Interviewer: What chemical problem does this site pose?

Designer: It mixes opposite charges at close range. Arginines and a lysine lie among acidic residues on helices, strands and loops, so a side chain attracted to one may be repelled by its neighbour.

Interviewer: The target is a methyltransferase small domain-containing protein from a Euryarchaeota archaeon: MVFDLCAGNGILGLGALKIGSSSVVLVETDPERSRCSARNAEKMSEKVREIDTTWRQLGTHPVIQEIDEGSVIVATCHIDGPAVWTMNEAVVLMNPPFGTVIKGSDRAPIKAACAMKPRMIEIMHSRHATHLKSLVESGGYLVERRFNAEFDLPRQAEHHVSERSHTDVSVWRCVPQRSML

The starting antibody Fv, numbered sequentially along each chain, is: VH: DVQLQESGPSLVKPSQTLSLTCSVTGDSVNSRSWSWIRKFPGNRLEYMGYVFNSRDIFYNPSLKSRISITRDTSKNQYYLDLNSVTTEDTATYYCANRSLGYWGQGTLVTVSA VL: DIVLTQSPATLSVTPGNSVSLSCRASQSVDDDLHWYQQKSHESPRLLIKYASIRLSGIPSRFSGSGSGTDFTLSINSVETEDFGMYFCQQRYTDPRTFGGGTKLEIK

The predicted pose of the binder on its target:
Amino acid sequence: MVFDLCAGNGILGLGALKIGSSSVVLVETDPERSRCSARNAEKMSEKVREIDTTWRQLGTHPVIQEIDEGSVIVATCHIDGPAVWTMNEAVVLMNPPFGTVIKGSDRAPIKAACAMKPRMIEIMHSRHATHLKSLVESGGYLVERRFNAEFDLPRQAEHHVSERSHTDVSVWRCVPQRSML
Amino acid sequence: DVQLQESGPSLVKPSQTLSLTCSVTGDSVNSRSWSWIRKFPGNRLEYMGYVFNSRDIFYNPSLKSRISITRDTSKNQYYLDLNSVTTEDTATYYCANRSLGYWGQGTLVTVSA
Amino acid sequence: DIVLTQSPATLSVTPGNSVSLSCRASQSVDDDLHWYQQKSHESPRLLIKYASIRLSGIPSRFSGSGSGTDFTLSINSVETEDFGMYFCQQRYTDPRTFGGGTKLEIK
Repeated sequence: MVFDLCAGNGILGLGALKIGSSSVVLVETDPERSRCSARNAEKMSEKVREIDTTWRQLGTHPVIQEIDEGSVIVATCHIDGPAVWTMNEAVVLMNPPFGTVIKGSDRAPIKAACAMKPRMIEIMHSRHATHLKSLVESGGYLVERRFNAEFDLPRQAEHHVSERSHTDVSVWRCVPQRSML
Repeated sequence: DVQLQESGPSLVKPSQTLSLTCSVTGDSVNSRSWSWIRKFPGNRLEYMGYVFNSRDIFYNPSLKSRISITRDTSKNQYYLDLNSVTTEDTATYYCANRSLGYWGQGTLVTVSA
Repeated sequence: DIVLTQSPATLSVTPGNSVSLSCRASQSVDDDLHWYQQKSHESPRLLIKYASIRLSGIPSRFSGSGSGTDFTLSINSVETEDFGMYFCQQRYTDPRTFGGGTKLEIK
């Protein structure tokens, strides 16, 4: 199961579904971006559900607890604190907008991801986002690997988009501190 | 599988409120957005609106002062209320999910004195 | 409101022949155009979503194409169970709107 926190249009979570993840949960606070992600999910799956819940209740929602293979769940909710639930078998993906980060706007989603206690967190961020290491360490995670991201943008990537994707973004793979033993 | 079933009166007098119920089985009414659609004599379809939650509701502007769509999670049902009906509201009414992949069988409502 | 104009209004065809149904939008709806079949005394059935994506369980003789304002539903080798009404619908902007329909009937 993959959670895409700050999902936006859903590209990361839906990409994970396309390459073989069993199911995906897209979490987005903005209703318009959440509807965009649901529309994109409908192009890839016939098992799309939109749920009405809060961040505090999301992990215990019956639709999440009994999620079917190939499902996409779209949750429009604000991540307003650490999760009070866990998803130890989950992978968390994140692409917080680093060009619009104001007063640590990426801190709450990253802290929430660590509180879920997933088996892995992958954060797409600026290659110069040095605050990420200490932030995930405070949540019990280590940066295992960092590498440049490659984006495969459908139909619009035919001309120039791929060159900018190679230089501006890194993937920060984070694992539980105990998994190093 | 998801199944939808409309229920309510088949005959309503002008100026009254048309009230219909959609019963949902195979899914929670809380887990999707739900719609009402109607088909007039002559095969014209009209999207009436949807409900998801208190902040994500849509009503067709042609009906906005007359329409209400609500839900009851304890009964796993959602509802259509259409106020002040006229004979021009005679149609077959369908419940459906927001993507319109699941439809009820439809119920004909005639508005006549 | 976005007006969807379907043509022809009625299409008479002999089973085994192929047909194309047209839907024209009054303004661009990108790919947010969907096709439904409705047979007599039945509910509408979604055939094609997002202009060209056929739902599972829909026969491969159905296909959709187009973007922007001009859309086509194609049925290759029409079968007797295909007769009925066909509607296009846009979901690009609210209110969502339907076309007036094309009746596919036996010649």

Designer: All structures and binding effects here come from computation, not measurement.

Interviewer: Does VH Arg32→Tyr improve complementarity with the target?

Designer: Yes, predicted binding improves, making this the baseline. In CDR-H1, the arginine hydrogen-bonds to the target's Val48 backbone but sits near target Arg49. Tyrosine gives up that bond, keeps the backbone pairing with target Glu50 and packs against Arg49, as VH Ser31 now does too. Replacing repulsion with packing probably helps.

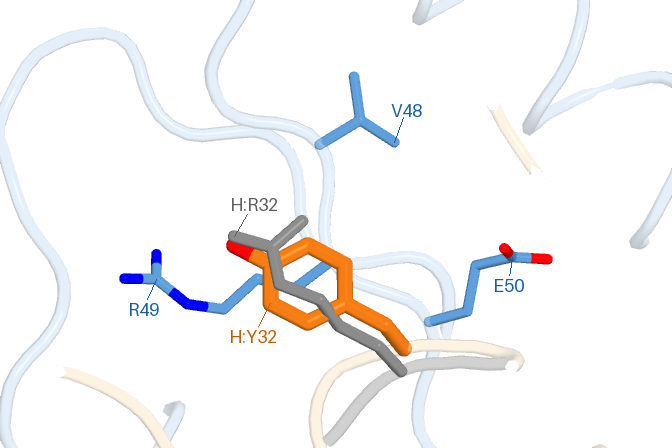
VH Arg32→Tyr beside target Val48, Arg49 and Glu50, with the old side chain gray, the new orange and target residues blue. The close-ups each come from a single predicted structure, whose polar contacts are dashed; the text counts only contacts that most of the models share.

Interviewer: Does the variant with VH Ser33→Asn and VL Leu55→Lys lose affinity?

Designer: No, predicted affinity is preserved, and the baseline stays. Asn33, like serine, only grazes target Glu50. In CDR-L2, Lys55 replaces packing on target Glu46 with a salt bridge, and VL Lys49 forms another. But hydrogen bonds from Lys49 to the target's Ser45 backbone and VL Ser56 to Glu46 disappear, so gains and losses may cancel.

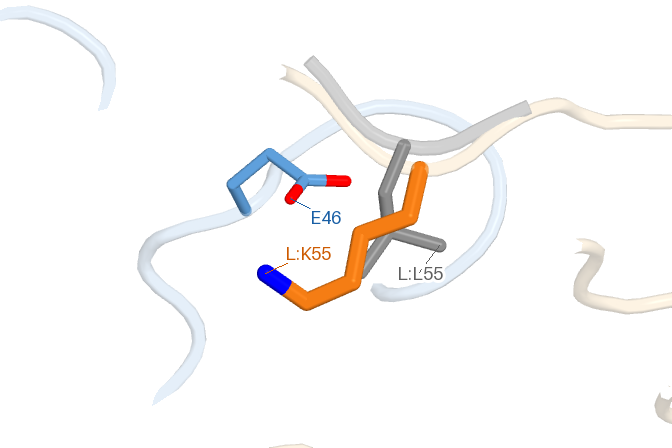
VL Leu55→Lys beside target Glu46.

Interviewer: With VH Phe52→Leu and VL Arg96→Tyr, would the binder hold on more firmly?

Designer: Yes, more firmly in the prediction, and both carry forward. In CDR-H2, phenylalanine rests on target Glu50, Ile51 and Asp52, the smaller leucine only on Asp52. VH Arg55 gains a hydrogen bond to the target's Thr29 backbone. Neither residue at VL 96 makes steady contact, and the credit can't be divided.

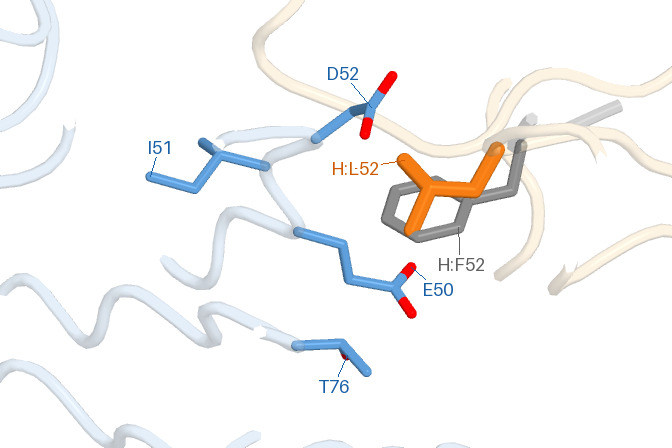
VH Phe52→Leu with target Glu50, Ile51, Asp52 and Thr76.

Interviewer: Does binding survive VH Tyr102→Glu intact?

Designer: No, it is predicted to weaken, so tyrosine stays. Neither residue steadily touches the target from this CDR-H3 position. VH Arg55 loses its bond to target Thr29, but the contacts don't explain why.

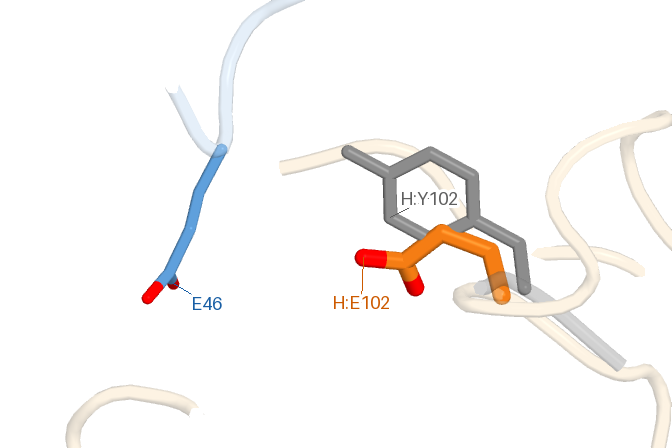
VH Tyr102→Glu with target Glu46.

Interviewer: VH Asp27→Tyr, VH Tyr32→Asp and VL Tyr50→Gln together would impair recognition. True?

Designer: True, predicted recognition is greatly impaired, with no reliable pose. The changes remove Asp27's salt bridge to target Arg49, the ring lying against that arginine, and the Tyr50 ring that packs on target Arg39, Glu42 and Lys43 while hydrogen-bonding to Glu42. Any of these losses could matter.

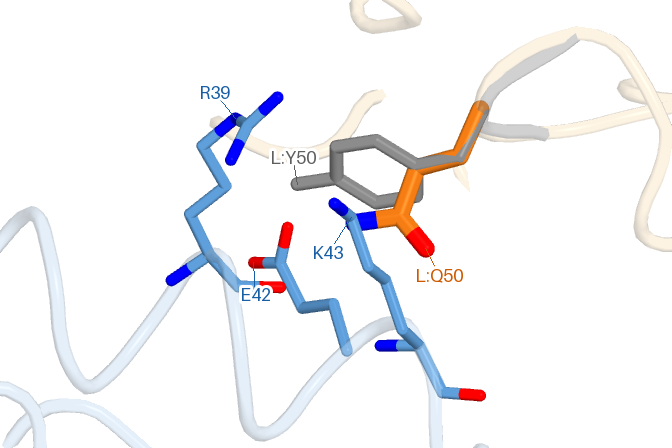
VL Tyr50→Gln, overlaid on the baseline pose, with target Arg39, Glu42 and Lys43.

Interviewer: How does VH Arg98→Tyr compare with the baseline?

Designer: It probably underperforms by a wide margin and is set aside. Arg98, in CDR-H3, forms a salt bridge with target Glu50, and the variant has no dependable placement. With these neighbours, a neutral ring apparently can't replace that charge pair.

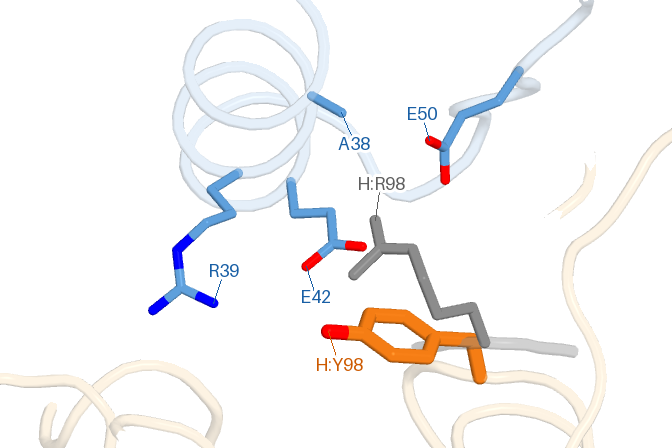
VH Arg98→Tyr among target Ala38, Arg39, Glu42 and Glu50.

Interviewer: Do VH Ser31→Thr, VH Phe58→Tyr and VL Thr93→Asn improve complementarity?

Designer: No, computed binding worsens. Thr31 keeps the backbone bond to target Glu50 but packs on target Val63 instead of Arg49. The other two positions make no steady contact before or after. The bond from VH Arg55 to target Thr29 and the salt bridge from VL Asp32 to target Arg39 also vanish, which may contribute.

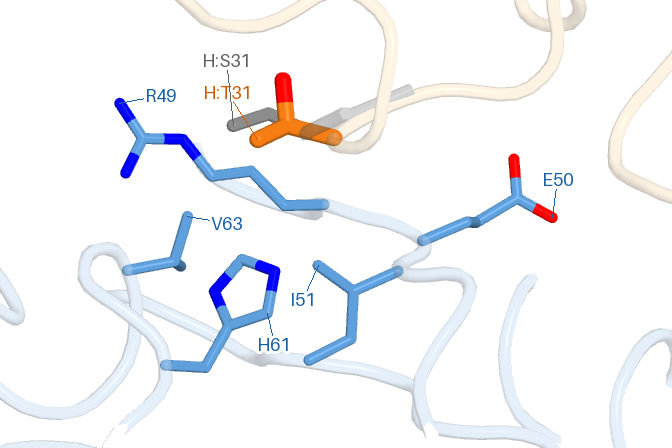
VH Ser31→Thr with target Arg49, Glu50, Ile51, His61 and Val63.

Interviewer: Do VH Tyr32→Ser, VH Asp56→Glu and VL Arg91→Tyr cost affinity?

Designer: Yes, much of the predicted affinity is lost, and the pose becomes uncertain. Serine lacks a ring to cover target Arg49, glutamate lengthens the acid paired with target Arg35, and tyrosine can't reproduce the salt bridge from CDR-L3 to target Glu42. Their effects can't be separated.

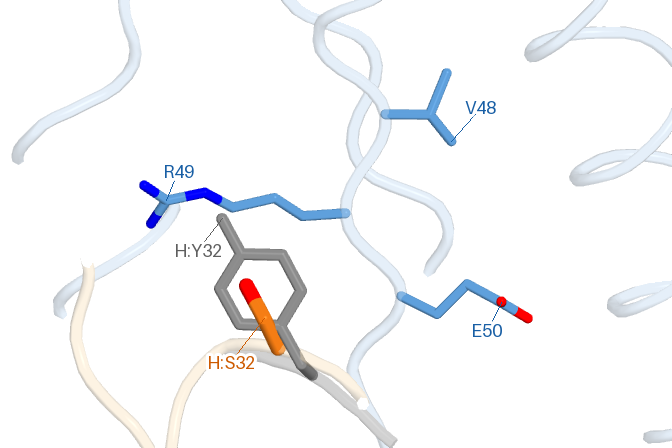
VH Tyr32→Ser beside target Val48, Arg49 and Glu50.

Interviewer: Would VH Asp56→Trp with VH Arg98→Asn give a firmer hold?

Designer: No, the modelled hold is far weaker, without a trustworthy pose. Asp56 pairs with target Arg35 and Arg98 with target Glu50. Neutral replacements remove both salt bridges, and tryptophan's bulk may add crowding.

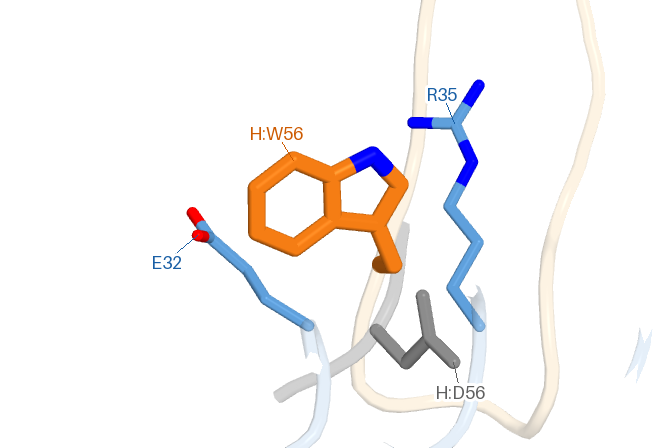
VH Asp56→Trp with target Glu32 and Arg35.

Interviewer: Does binding come through VH Arg55→Glu and VL Ser56→Ala intact?

Designer: No, it weakens in the prediction. Glu55 loses arginine's hydrogen bond to the target's Thr29 backbone and finds no steady partner. Ala56 keeps its backbone bond to target Glu46 but lacks the hydroxyl for the second bond. Either loss could be responsible.

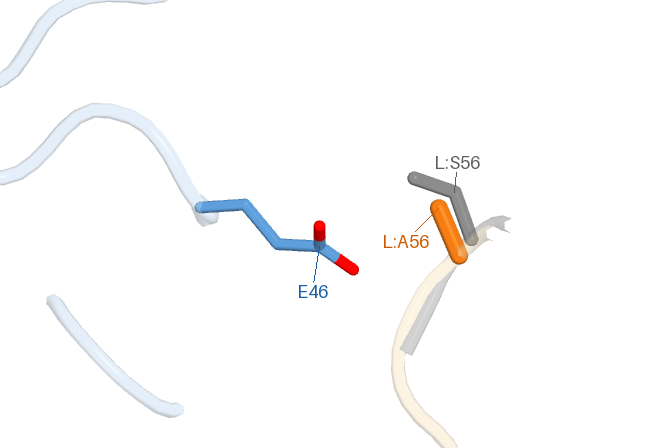
VL Ser56→Ala beside target Glu46.

Interviewer: VH Ser31→Asn, VH Ser33→Thr and VH Arg98→Tyr would impair recognition. True?

Designer: Not true; predicted recognition improves, and this becomes the baseline. Asn31 keeps serine's contacts with target Arg49 and Glu50. Where Ser33 only brushed Glu50, Thr33 hydrogen-bonds to it and to target Arg35, also packing on the latter. Tyr98 gives up the Glu50 salt bridge to lie against Arg35 and target Arg39, hydrogen-bonding to Arg39. Nearby, VH Ser99 gains packing on target Glu42, though VH Leu52 leaves target Asp52.

Tyr98 alone fares badly, so it depends on one or both companions. Plausibly Thr33 takes over Glu50, freeing the ring to serve the arginines.

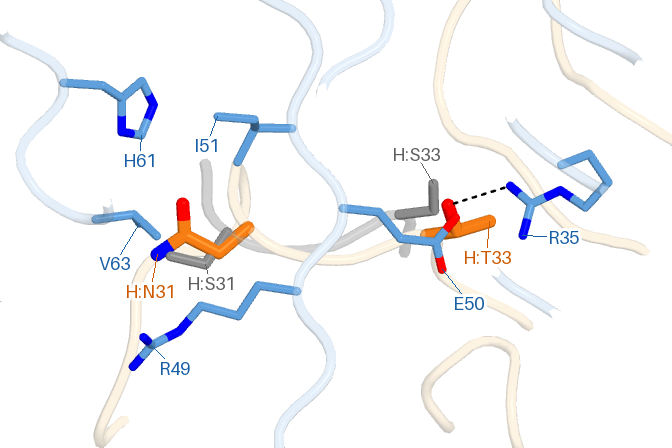
VH Ser31→Asn and Ser33→Thr with target Arg35, Arg49, Glu50, Ile51, His61 and Val63.

Interviewer: How do VL Asp31→Pro, Leu55→Phe and Tyr96→Asn compare with that baseline?

Designer: They probably underperform it badly, and no convincing pose emerges. Proline removes the salt bridge from CDR-L1 to target Lys43 and constrains the backbone. Leu55 and Tyr96 only skim target Glu46 and Arg39 respectively, though they could matter for loop support.

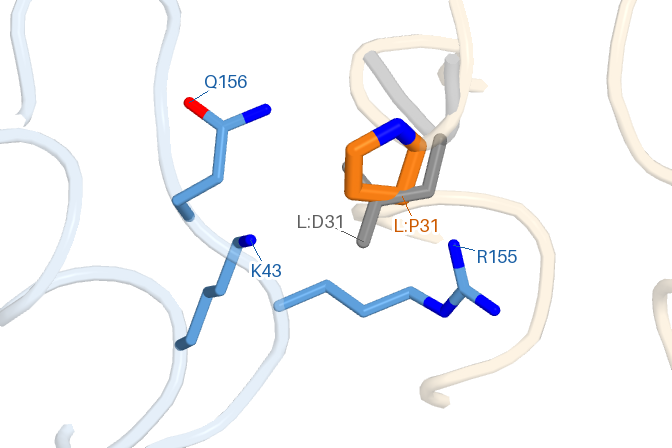
VL Asp31→Pro, overlaid on the baseline pose, with target Lys43, Arg155 and Gln156.

Interviewer: Do VH Tyr50→Asp, VH Leu52→Glu and VL Tyr50→Gln improve complementarity?

Designer: No, predicted binding worsens sharply, leaving the placement unresolved. VH Tyr50 only brushes target Arg35, but Leu52 now rests on target Glu50, where another acid could be repelled. VL Tyr50 hydrogen-bonds to target Glu42 and the Arg39 backbone, and packs on Glu42 and Lys43. Both variants with glutamine there fare badly, though each carries other changes.

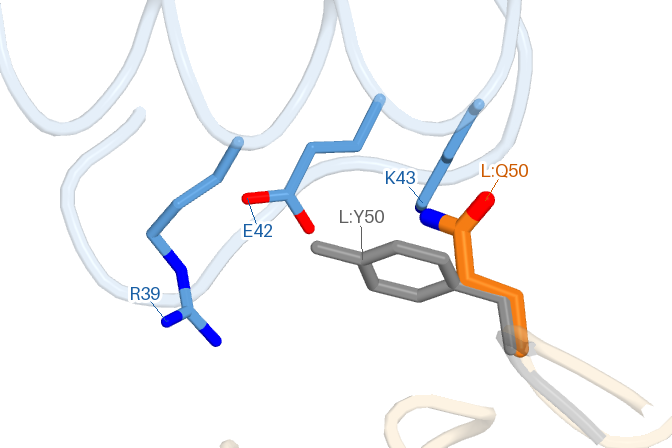
VL Tyr50→Gln, placed on the baseline pose, with target Arg39, Glu42 and Lys43.

Interviewer: Does the variant with VH Thr33→Ser, VH Tyr98→Arg and VL Tyr92→Ala lose affinity?

Designer: Yes, predicted affinity drops. Arg98 forms salt bridges with target Glu42 and Glu50, but the ring's contacts with target Arg35 and Arg39 go. Ser33 loses threonine's hydrogen bonds, and Ala92 loses a faint touch on Arg39. This fits Thr33 and Tyr98 working together, though the VL change clouds the comparison.

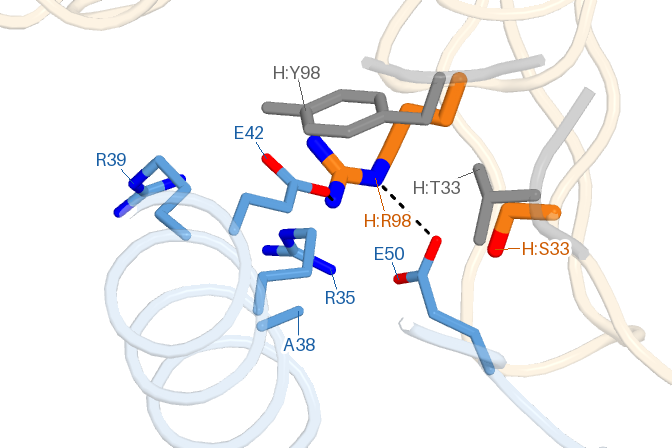
VH Tyr98→Arg and Thr33→Ser with target Arg35, Ala38, Arg39, Glu42 and Glu50.

Interviewer: With VH Thr33→Tyr and VL Arg91→Ile, would the grip be firmer?

Designer: No, it is expected to be much looser, with no credible pose. Tyrosine may be too large for threonine's place between target Arg35 and Glu50. Isoleucine removes the positive charge near target Arg39, but also the salt bridge to target Glu42.

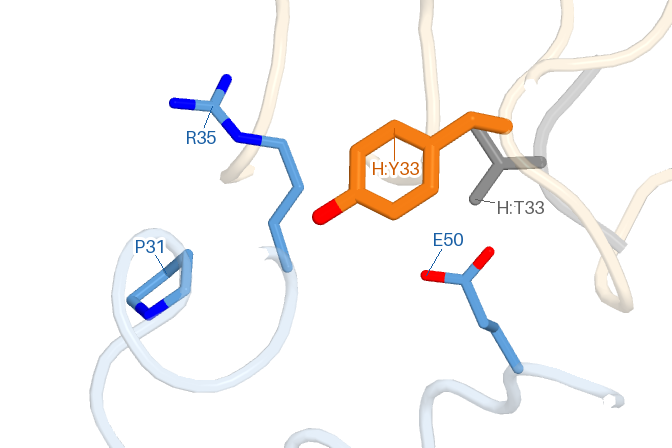
VH Thr33→Tyr with target Pro31, Arg35 and Glu50.

Interviewer: Does binding survive VH Tyr98→Phe and VL Arg91→Glu intact?

Designer: No, it weakens greatly in the prediction, and the pose is again uncertain. Phenylalanine lacks the hydroxyl that likely bonds to target Arg39. Glu91 might suit that arginine, but puts an acid where target Glu42 had a positive partner. Neither change is isolated.

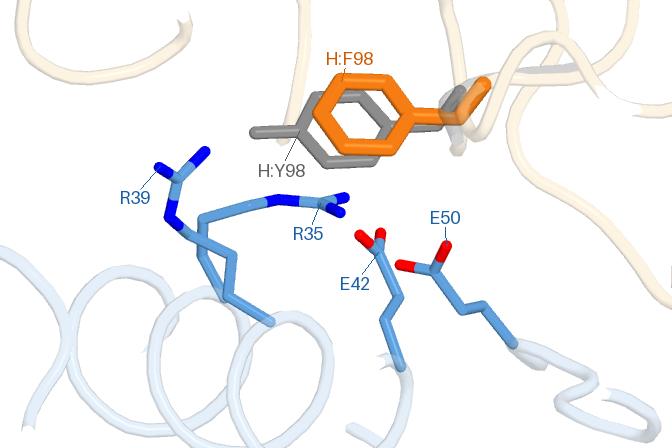
VH Tyr98→Phe, overlaid on the baseline pose, with target Arg35, Arg39, Glu42 and Glu50.

Interviewer: Which design comes out best overall?

Designer: The one from step 11, carrying VH Ser31→Asn, Arg32→Tyr, Ser33→Thr, Phe52→Leu and Arg98→Tyr, plus VL Arg96→Tyr. Its predicted binding is far better than the start's, with moderate confidence in the interface. Its sequence is: VH: DVQLQESGPSLVKPSQTLSLTCSVTGDSVNNYTWSWIRKFPGNRLEYMGYVLNSRDIFYNPSLKSRISITRDTSKNQYYLDLNSVTTEDTATYYCANYSLGYWGQGTLVTVSA VL: DIVLTQSPATLSVTPGNSVSLSCRASQSVDDDLHWYQQKSHESPRLLIKYASIRLSGIPSRFSGSGSGTDFTLSINSVETEDFGMYFCQQRYTDPYTFGGGTKLEIK

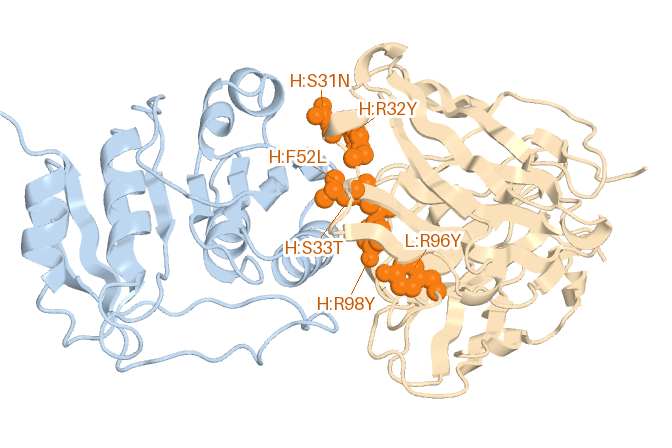
The final complex, target pale blue and binder pale orange, with side chains that differ from the start as orange spheres.

Interviewer: So what does this target want from a binder?

Designer: The predictions favor tyrosines against its charged side chains: VH Tyr32 on target Arg49, VH Tyr98 on Arg35 and Arg39, and VL Tyr50 on Glu42 and Lys43. Tyr98 is favored only in company, here Asn31 and a small, polar Thr33 linking Arg35 to Glu50. VH 31 and 32 also pair with Glu50 through the backbone.

Around these, they favor keeping the charge pairs: VH Asp27 with target Arg49, VH Asp56 with Arg35, VL Asp31 with Lys43, VL Asp32 with Arg39, and VL Arg91 with Glu42. Support for these comes from the modelled contacts and from combined changes, so their individual worth is uncertain.

They argue against arginine at VH 32 and against dropping a salt bridge with nothing to take its place. Combinations putting bulk at VH 33 or acids beside the target's glutamates are also disfavored.